# Fitting a minibinder to a MarR family regulator

This site on a MarR family winged helix-turn-helix transcriptional regulator from Sciscionella posed a mixed chemical problem. A helix rich in alanine, serine and threonine offered little to grip, while nearby leucines called for nonpolar cover and arginines needed polar partners or water.

Target sequence: MPGKADTRELTQAASAMAYALTRGRIHERMAESCGVRLERASAALLRTLANAGTPMRTSDLAELLLVRPPHVTRQVTRLAEEGLVERAAHGSDRRANLVHITRKGRNVVTKLDAATHAWLETVLHEVPAEDVRAAARVMRAVAEGCES

Starting binder, 77 residues: SEEEAIKKYEKISETSDNLIIRGIALAIVNALEFGMNDEVIDLFIDEYEKNKDKEEEDISLSSFPFFLYLIYFFLFH

A model of the two together, with the target as the first chain:
């Protein structure tokens, strides 16, 4: 059972990690490493569509990403101009607000994910695999605690 | 305004003596630029206001859930 010193150390590590991720411009570095030119917000939207595997309403994207609806519309327009997503009207009830990822868009997500994996391998190269798994268990435990 | 808020928190993120406060301020800037909704922005600002006058050692445990949210945000957004 962890004591107060253990939870303090975990909290300080989380704070340092949050600060480093905020400062580090990690998205821009990953995008540059694989030749992708997308803003972080656009990449997040694209990844959300890839994970869904089906078309999504722009309102649903805004809810999932916790962003203001006009920002979603702007990012969808930008992504559509680059051929990474398409707006679809489908069936009699469907509206122009339905968005789906294209094959080109899926390829971009794959490149970004591969760049992130390569970066993690580099920064974790001396960390034993059992420690990585232990960290994952801790993160899952906290995530489950937040859901209650 | 959003532009005024960005300037304010950018300055804090560059000048505060407290690294945790600098991190929270920078997170506010990133959330504003990302287009996060008002509820999220208010959450971040409330965390800043709760902690702005605390020493680093006094912040850590009370803000642990917020730091985990930031890690999630920047890793998966």
């Amino acid at each position: 059972m962890p004591g107060k010193a253990d939870t303090r150390e975990l909290t300080q590590a989380a704070s340092a990690m949050a600060y480093a991720l905020t400062r580090g411009r990690i998205h821009e570095r990953m995008a540059e490493s694989c030749g992708v030119r997308l803003e972080r917000a656009s990449a997040a939207l694209l990844r959300t569509l890839a994970n869904a595997g089906t078309p999504m309403r722009t309102s649903d994207l805004a809810e999932l990403l916790l962003v203001r609806p006009p920002h979603v519309t702007r990012q969808v327009t930008r992504l559509a101009e680059e051929g990474l997503v398409e707006r679809a009207a489908h069936g009699s009830d469907r509206r122009a607000n339905l968005v789906h990822i294209t094959r080109k868009g899926r390829n971009v997500v794959t490149k970004l994910d591969a760049a992130t994996h390569a970066w993690l391998e580099t920064v974790l190269h001396e960390v034993p695999a059992e420690d990585v798994r232990a960290a994952a268990r801790v993160m899952r435990a906290v995530a489950e605690g937040c859901e209650s | 305004s959003e532009e005024e808020a960005i300037k304010k928190y950018e300055k804090i993120s560059e000048t505060s003596d407290n690294l945790i406060i600098r991190g929270i301020a920078l997170a506010i800037v990133n959330a504003l630029e990302f287009g996060m909704n008002d509820e999220v922005i208010d959450l971040f600002i409330d965390e800043y206001e709760k902690n702005k006058d605390k020493e680093e050692e006094d912040i850590s445990l009370s803000s642990f859930p917020f730091f985990l949210y930031l890690i999630y945000f920047f890793l998966f957004h």

Initially, binder helix 4 lay along the target helix from Leu10 to Thr22, and helix 2 reached target Arg23 and Arg40. The loop after helix 2 made backbone hydrogen bonds with target Leu66 and Arg68.

All structures and binding outcomes here were computed, and none came from an experiment. Each design made replacements in the template, the best binder so far. Because replacements came in groups, explanations for individual ones are inferences.

## Design 1: I20A, D38E, L61I

Binder Ile20 had only grazed target Ser15, as had Asp38 target Arg68, and Leu61 target Thr7 and Thr11. The replacements were predicted to be harmless but no improvement, so the template stayed. Binder Ala20 and Glu38 made no steady contact and Ile61 remained marginal, suggesting that little had been at stake.

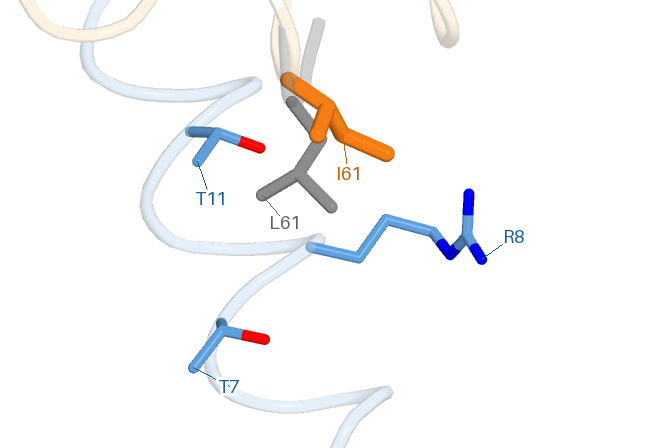
L61I beside target Thr7, Arg8 and Thr11, with the old side chain gray, the new one orange and target residues blue. Throughout, dashed lines are the polar contacts of just the one model drawn; the text goes by what most predictions agree on, which may be fewer bonds.

## Design 2: I20Q, L26A, N30D

Binder Leu26 had rested on target Thr22 and Arg23, while Ile20 brushed target Ser15 and Asn30 brushed target Thr22 and Arg40. This set was predicted to be helpful and became the template. Binder Asp30 formed a salt bridge with target Arg40, and Gln20 hydrogen-bonded to target Ser15. The polar pairing plausibly outweighed the packing lost at binder Ala26.

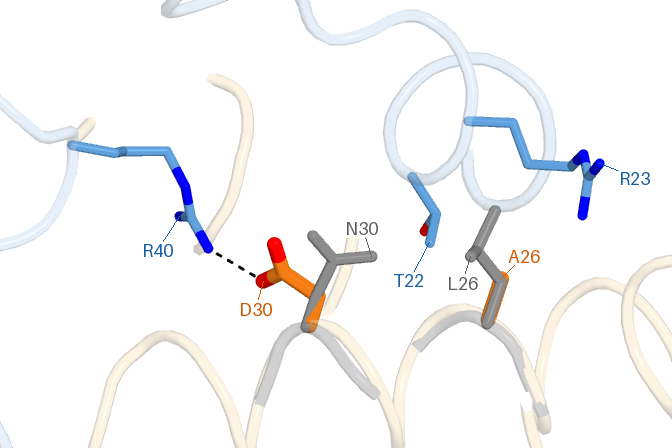
L26A and N30D with target Thr22, Arg23 and Arg40.

## Design 3: G23A, F64L, F74Q

Binder Gly23 had scarcely reached target Tyr19 and Thr22. Binder Phe64 covered target Thr11, Ala14 and Val142, and Phe74 covered target Leu21, Thr22 and Arg40. Predicted to be helpful, all three replacements were carried forward. Binder Ala23 settled against target Ser15 and Tyr19, its methyl group perhaps filling a small gap. Binder Leu64 met target Leu10 and Thr11, Gln74 retained target Leu21 and Thr22, and Glu14 gained a salt bridge to target Arg23.

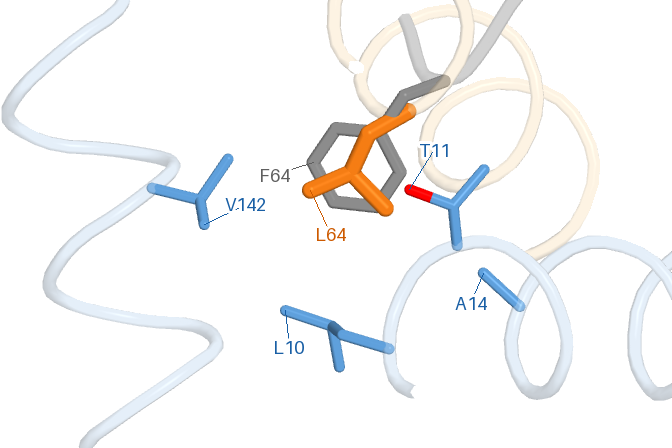
F64L among target Leu10, Thr11, Ala14 and Val142.

## Design 4: R22P, A27Q, E57F

Binder Arg22 had leaned on target Tyr19, Ala27 grazed target Thr22, and Glu57 made a backbone hydrogen bond to target Arg8. The combination was predicted to be very harmful. Binder Gln27 bonded to target Thr22, but the bond to target Arg8 and links to target Arg23 disappeared. Proline, lacking an amide hydrogen, may have disturbed helix 2.

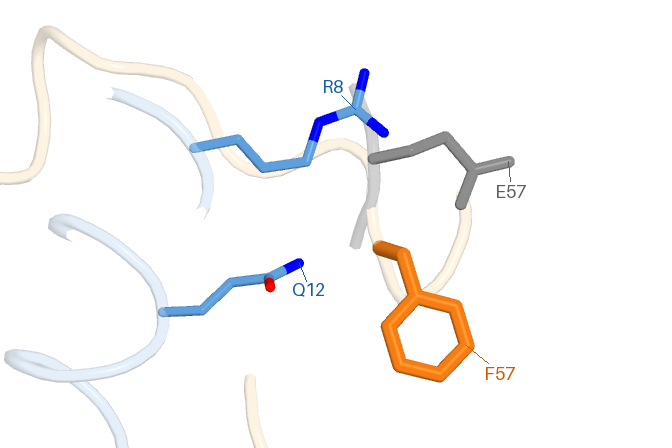
E57F near target Arg8 and Gln12.

## Design 5: L19W, A23Q, D38N

Binder Leu19 and Ala23 had together covered target Ser15, Ala16 and Tyr19, while binder Asp38 paired with target Arg68. The predicted effect was very harmful. The larger side chains still touched the helix, but salt bridges to target Arg68 and Arg23 were lost. Added bulk may have pushed the helices apart.

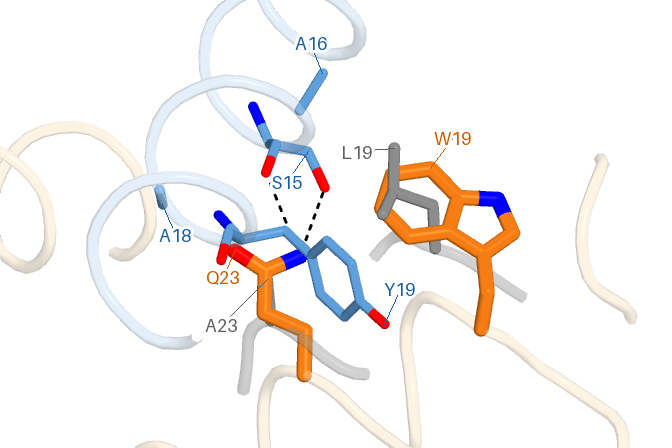
A23Q and L19W against target Ser15, Ala16, Ala18 and Tyr19.

## Design 6: F34M, Q74F, L75F

Binder Phe34 had contacted target Arg40, Ala41, Ala44 and Val67, while binder Gln74 and Leu75 shared target Leu21. These replacements were predicted to be harmful. Binder Met34 kept only target Arg40 and Ala41, and Phe74 traded target Leu21 for Arg40. Binder Phe75 reached target Trp119 and Leu120, apparently without compensating.

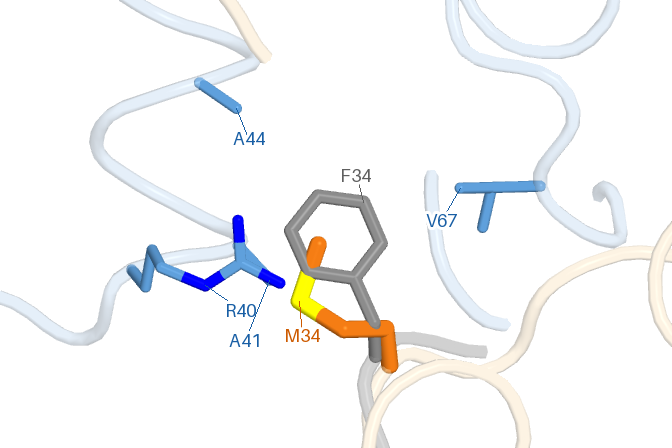
F34M with target Arg40, Ala41, Ala44 and Val67.

## Design 7: D30Y, L64A, F67M

Binder Asp30 had paired with target Arg40, while binder Leu64 and Phe67 covered target Leu10, Thr11, Ala14 and Ser15. Modelling marked the set as very harmful. Binder Tyr30 offered packing without charge, Ala64 kept only target Thr11, and Met67 only target Ser15. Both the lost salt bridge and the thinner cover probably mattered.

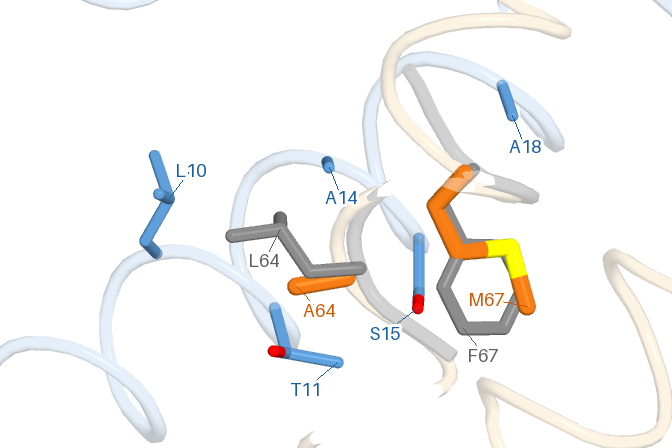
F67M and L64A along target Leu10, Thr11, Ala14 and Ser15.

## Design 8: A23V, N37Q, E57Q

Binder Ala23 had touched target Ser15 and Tyr19, while binder Asn37 and Glu57 made backbone hydrogen bonds to target Leu66 and Arg8, respectively. The change was predicted to be harmful. Binder Gln37 kept its bond, Gln57 lost its own, and Val23 shifted from target Ser15 to Ala18. Branched valine may have fitted poorly between the helices.

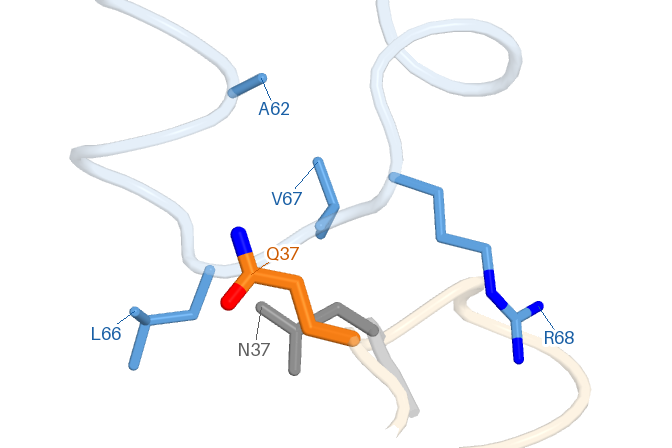
N37Q beside target Leu66, Val67 and Arg68.

## Design 9: D30E, L61E, L75K

Binder Asp30 had contacted target Thr22 and Arg40, Leu61 target Thr7, and Leu75 target Leu21. Replacing them was predicted to be very harmful. Binder Glu30 kept the salt bridge but left target Thr22, Glu61 bonded to target Thr7, and Lys75 abandoned target Leu21. Charges seemed poor substitutes for the leucines of helix 4.

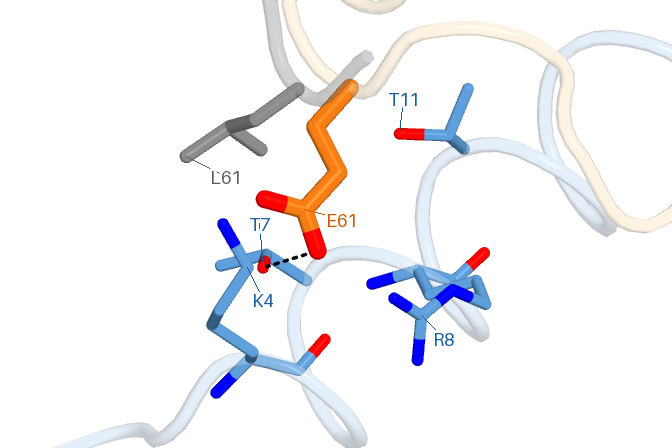
L61E near target Lys4, Thr7, Arg8 and Thr11.

## Design 10: S13F, L70K, I71L

Binder Ser13 had hydrogen-bonded to target Tyr19 and Arg23, while binder Leu70 and Ile71 shared target Ala18. This design was predicted to be harmful. Binder Phe13 swapped those bonds for packing, Lys70 made only faint contact, and Leu71 lost target Ala14 and Ala18. Uncovering these alanines was a likely cost.

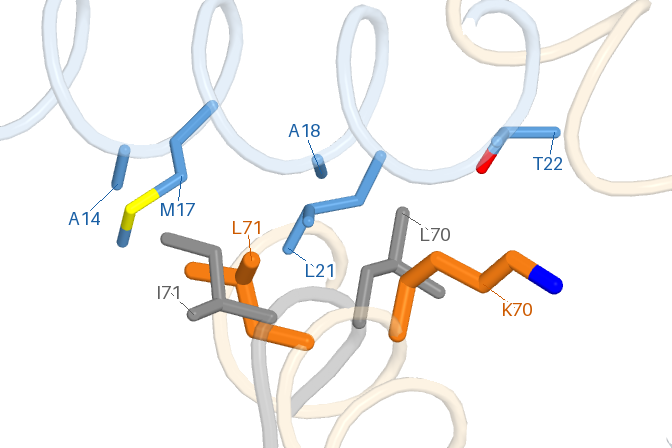
I71L and L70K facing target Ala14, Met17, Ala18 and Leu21.

## Design 11: L19M, F34E, F73N

Binder Leu19 had lain on target Ala16 and Tyr19, Phe34 covered the patch around target Arg40, and Phe73 skimmed that arginine. The set was predicted to be harmless, leaving the template unchanged. Binder Met19 preserved its contacts, Asn73 had none, and Glu34 bonded to the backbone of target Ala41. An aromatic ring at binder position 34 appeared dispensable.

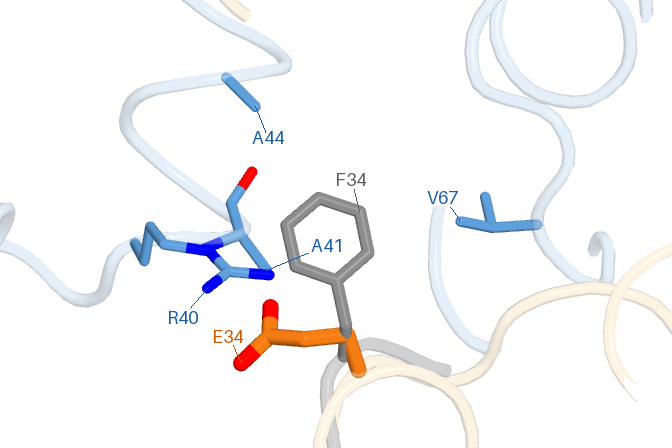
F34E with target Arg40, Ala41, Ala44 and Val67.

## Design 12: E2A, M36N, L64Q

Binder Glu2 had paired with target Arg68, Met36 covered target Leu66, and Leu64 covered target Leu10 and Thr11. The computed effect was harmful. Binder Asn36 bonded to the backbone of target Leu66, and Gln64 to target Thr11. These bonds probably could not repay the lost salt bridge and leucine packing.

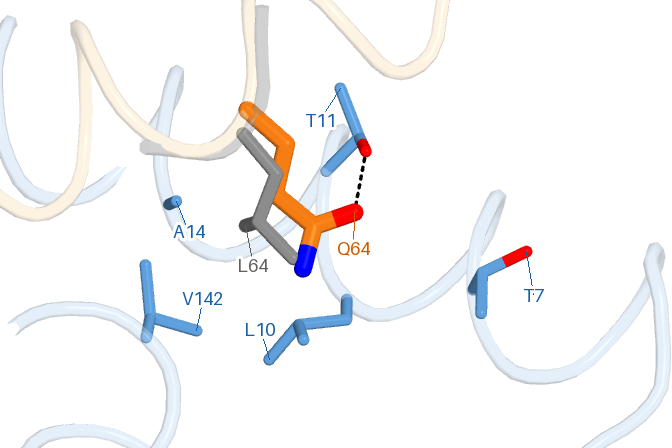
L64Q near target Leu10, Thr11 and Ala14.

## Design 13: R22T, F34H, Q74N

Binder Arg22 had touched target Tyr19, Phe34 the target Arg40 patch, and Gln74 target Leu21 and Thr22. Together the replacements were predicted to be very harmful. Binder Thr22 kept its contact and Asn74 added hydrogen bonds, but His34 left the patch, making only a backbone bond to target His71. That departure and a broken salt bridge to target Arg23 may have contributed.

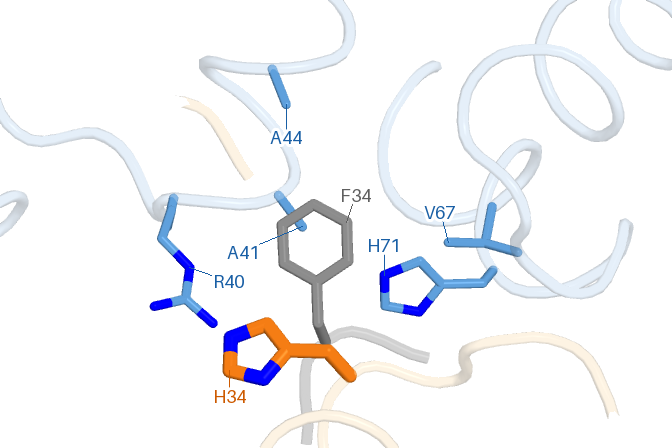
F34H with target Arg40, Ala41 and His71.

## Design 14: E14D, L19E, F76L

Binder Glu14 had paired with target Arg23, Leu19 covered target Ala16 and Tyr19, and Phe76 grazed target Arg47. The predicted result was harmful. Binder Asp14 kept the salt bridge and Leu76 stayed peripheral, whereas Glu19 lost its packing, making it the likeliest cause.

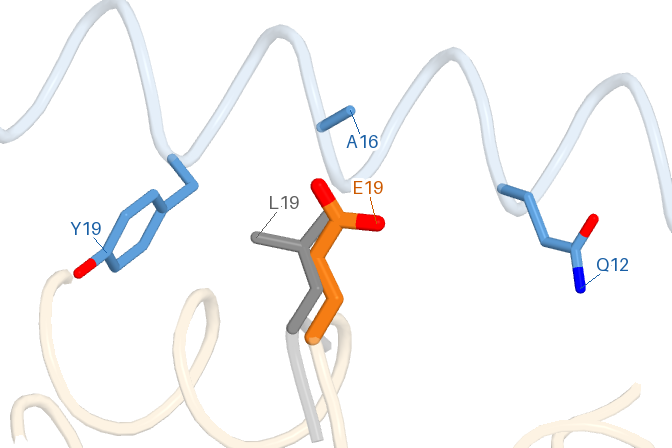
L19E beside target Gln12, Ala16 and Tyr19.

## Design 15: M36K, F67Y

Binder Met36 had rested on target Leu66, and Phe67 on target Thr11, Ala14 and Ser15. The pair was predicted to be harmful. Both new residues kept that packing, and binder Lys36 added a bond to the backbone of target Leu65, so the contacts did not explain the decline.

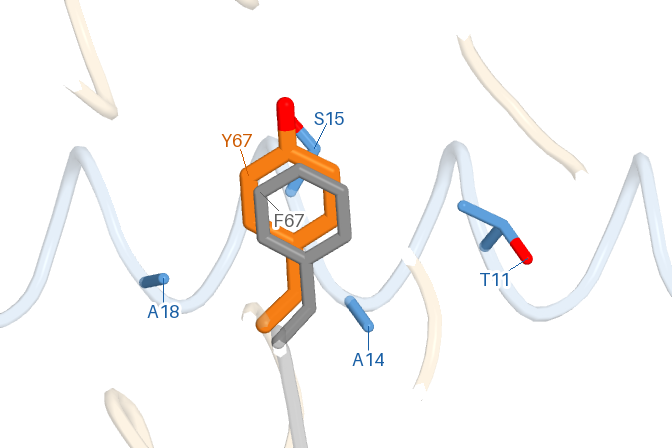
F67Y against target Thr11, Ala14, Ser15 and Ala18.

## Design 16: A23F, L64M, F73Q

Binder Ala23 had met target Ser15 and Tyr19, Leu64 met target Leu10 and Thr11, and Phe73 brushed target Arg40. Computation judged the replacements harmful. Each gained contact, yet binder Leu19 lost target Ala16 and Ser13 lost its bond to target Tyr19. Binder Phe23 may have crowded its neighbours.

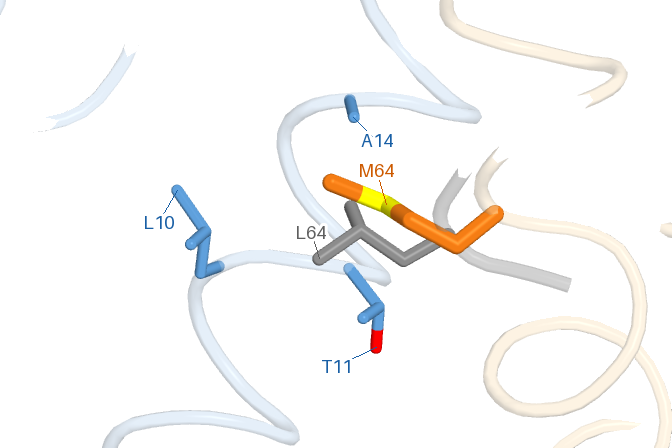
L64M with target Leu10, Thr11 and Ala14.

## Design 17: S13A, Y69F

Binder Ser13 had bonded to target Tyr19 and Arg23, while Tyr69 scarcely reached target Leu66. Removing both hydroxyls was predicted to be helpful, giving a new template. Binder Ala13 kept the backbone bond to target Tyr19, and Phe69 made no lasting contact. Target Arg23 gained a salt bridge with binder Glu10, perhaps a better partner than serine.

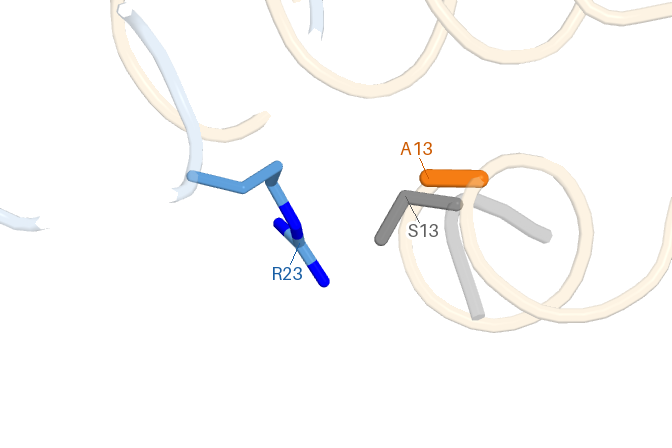
S13A beside target Arg23.

## Design 18: F34M, L70Q, H77Y

Binder Phe34 had contacted target Arg40, Ala41, Val67 and His71, Leu70 covered target Ala18, and His77 skimmed target Arg40, Ala44 and Leu65. The set was predicted to be helpful and was kept. Binder Gln70 retained target Ala18 and bonded to target Thr22. Binder Tyr77 lay against target Ala44 and Leu65, with hydrogen bonds to target Arg47 and Leu65. These gains seemed likelier causes than binder Met34, which touched less and had also appeared in design 6.

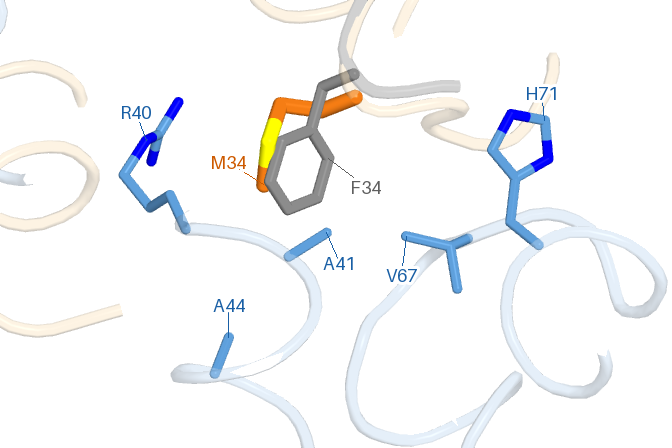
F34M among target Arg40, Ala41, Val67 and His71.

## The resulting binder

Design 18 was the best overall, predicted to bind far better than the start, with a confidently modelled interface. It carried S13A, I20Q, G23A, L26A, N30D, F34M, F64L, Y69F, L70Q, F74Q and H77Y.

Final sequence: SEEEAIKKYEKIAETSDNLQIRAIAAAIVDALEMGMNDEVIDLFIDEYEKNKDKEEEDISLSSLPFFLFQIYFQLFY

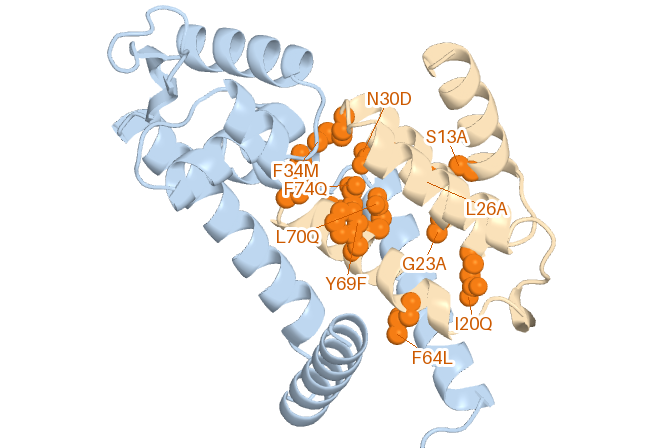
The final complex, with the target pale blue, the binder pale orange and side chains that differ from the start as orange spheres.

## What this target wanted

The predictions favored close nonpolar cover of the target helix by binder Leu19, Leu64, Phe67, Ile71 and Leu75, with small alanines at binder positions 13, 23 and 26. They favored acids opposite the arginines: binder Asp30 for target Arg40, Glu10 and Glu14 for target Arg23, and Glu2 for target Arg68. Glutamines at binder positions 70 and 74 suited the area around target Thr22, and binder Tyr77 extended the interface. Binder residues 35 to 37 supplied backbone hydrogen bonds, while position 34 tolerated several side chains that stayed against target Arg40.

The predictions disfavored designs with anything larger than alanine at binder position 23, proline in helix 2, or charges in place of binder leucines 19, 61, 70 and 75. New hydrogen bonds often failed to rescue designs that gave up existing packing or salt bridges.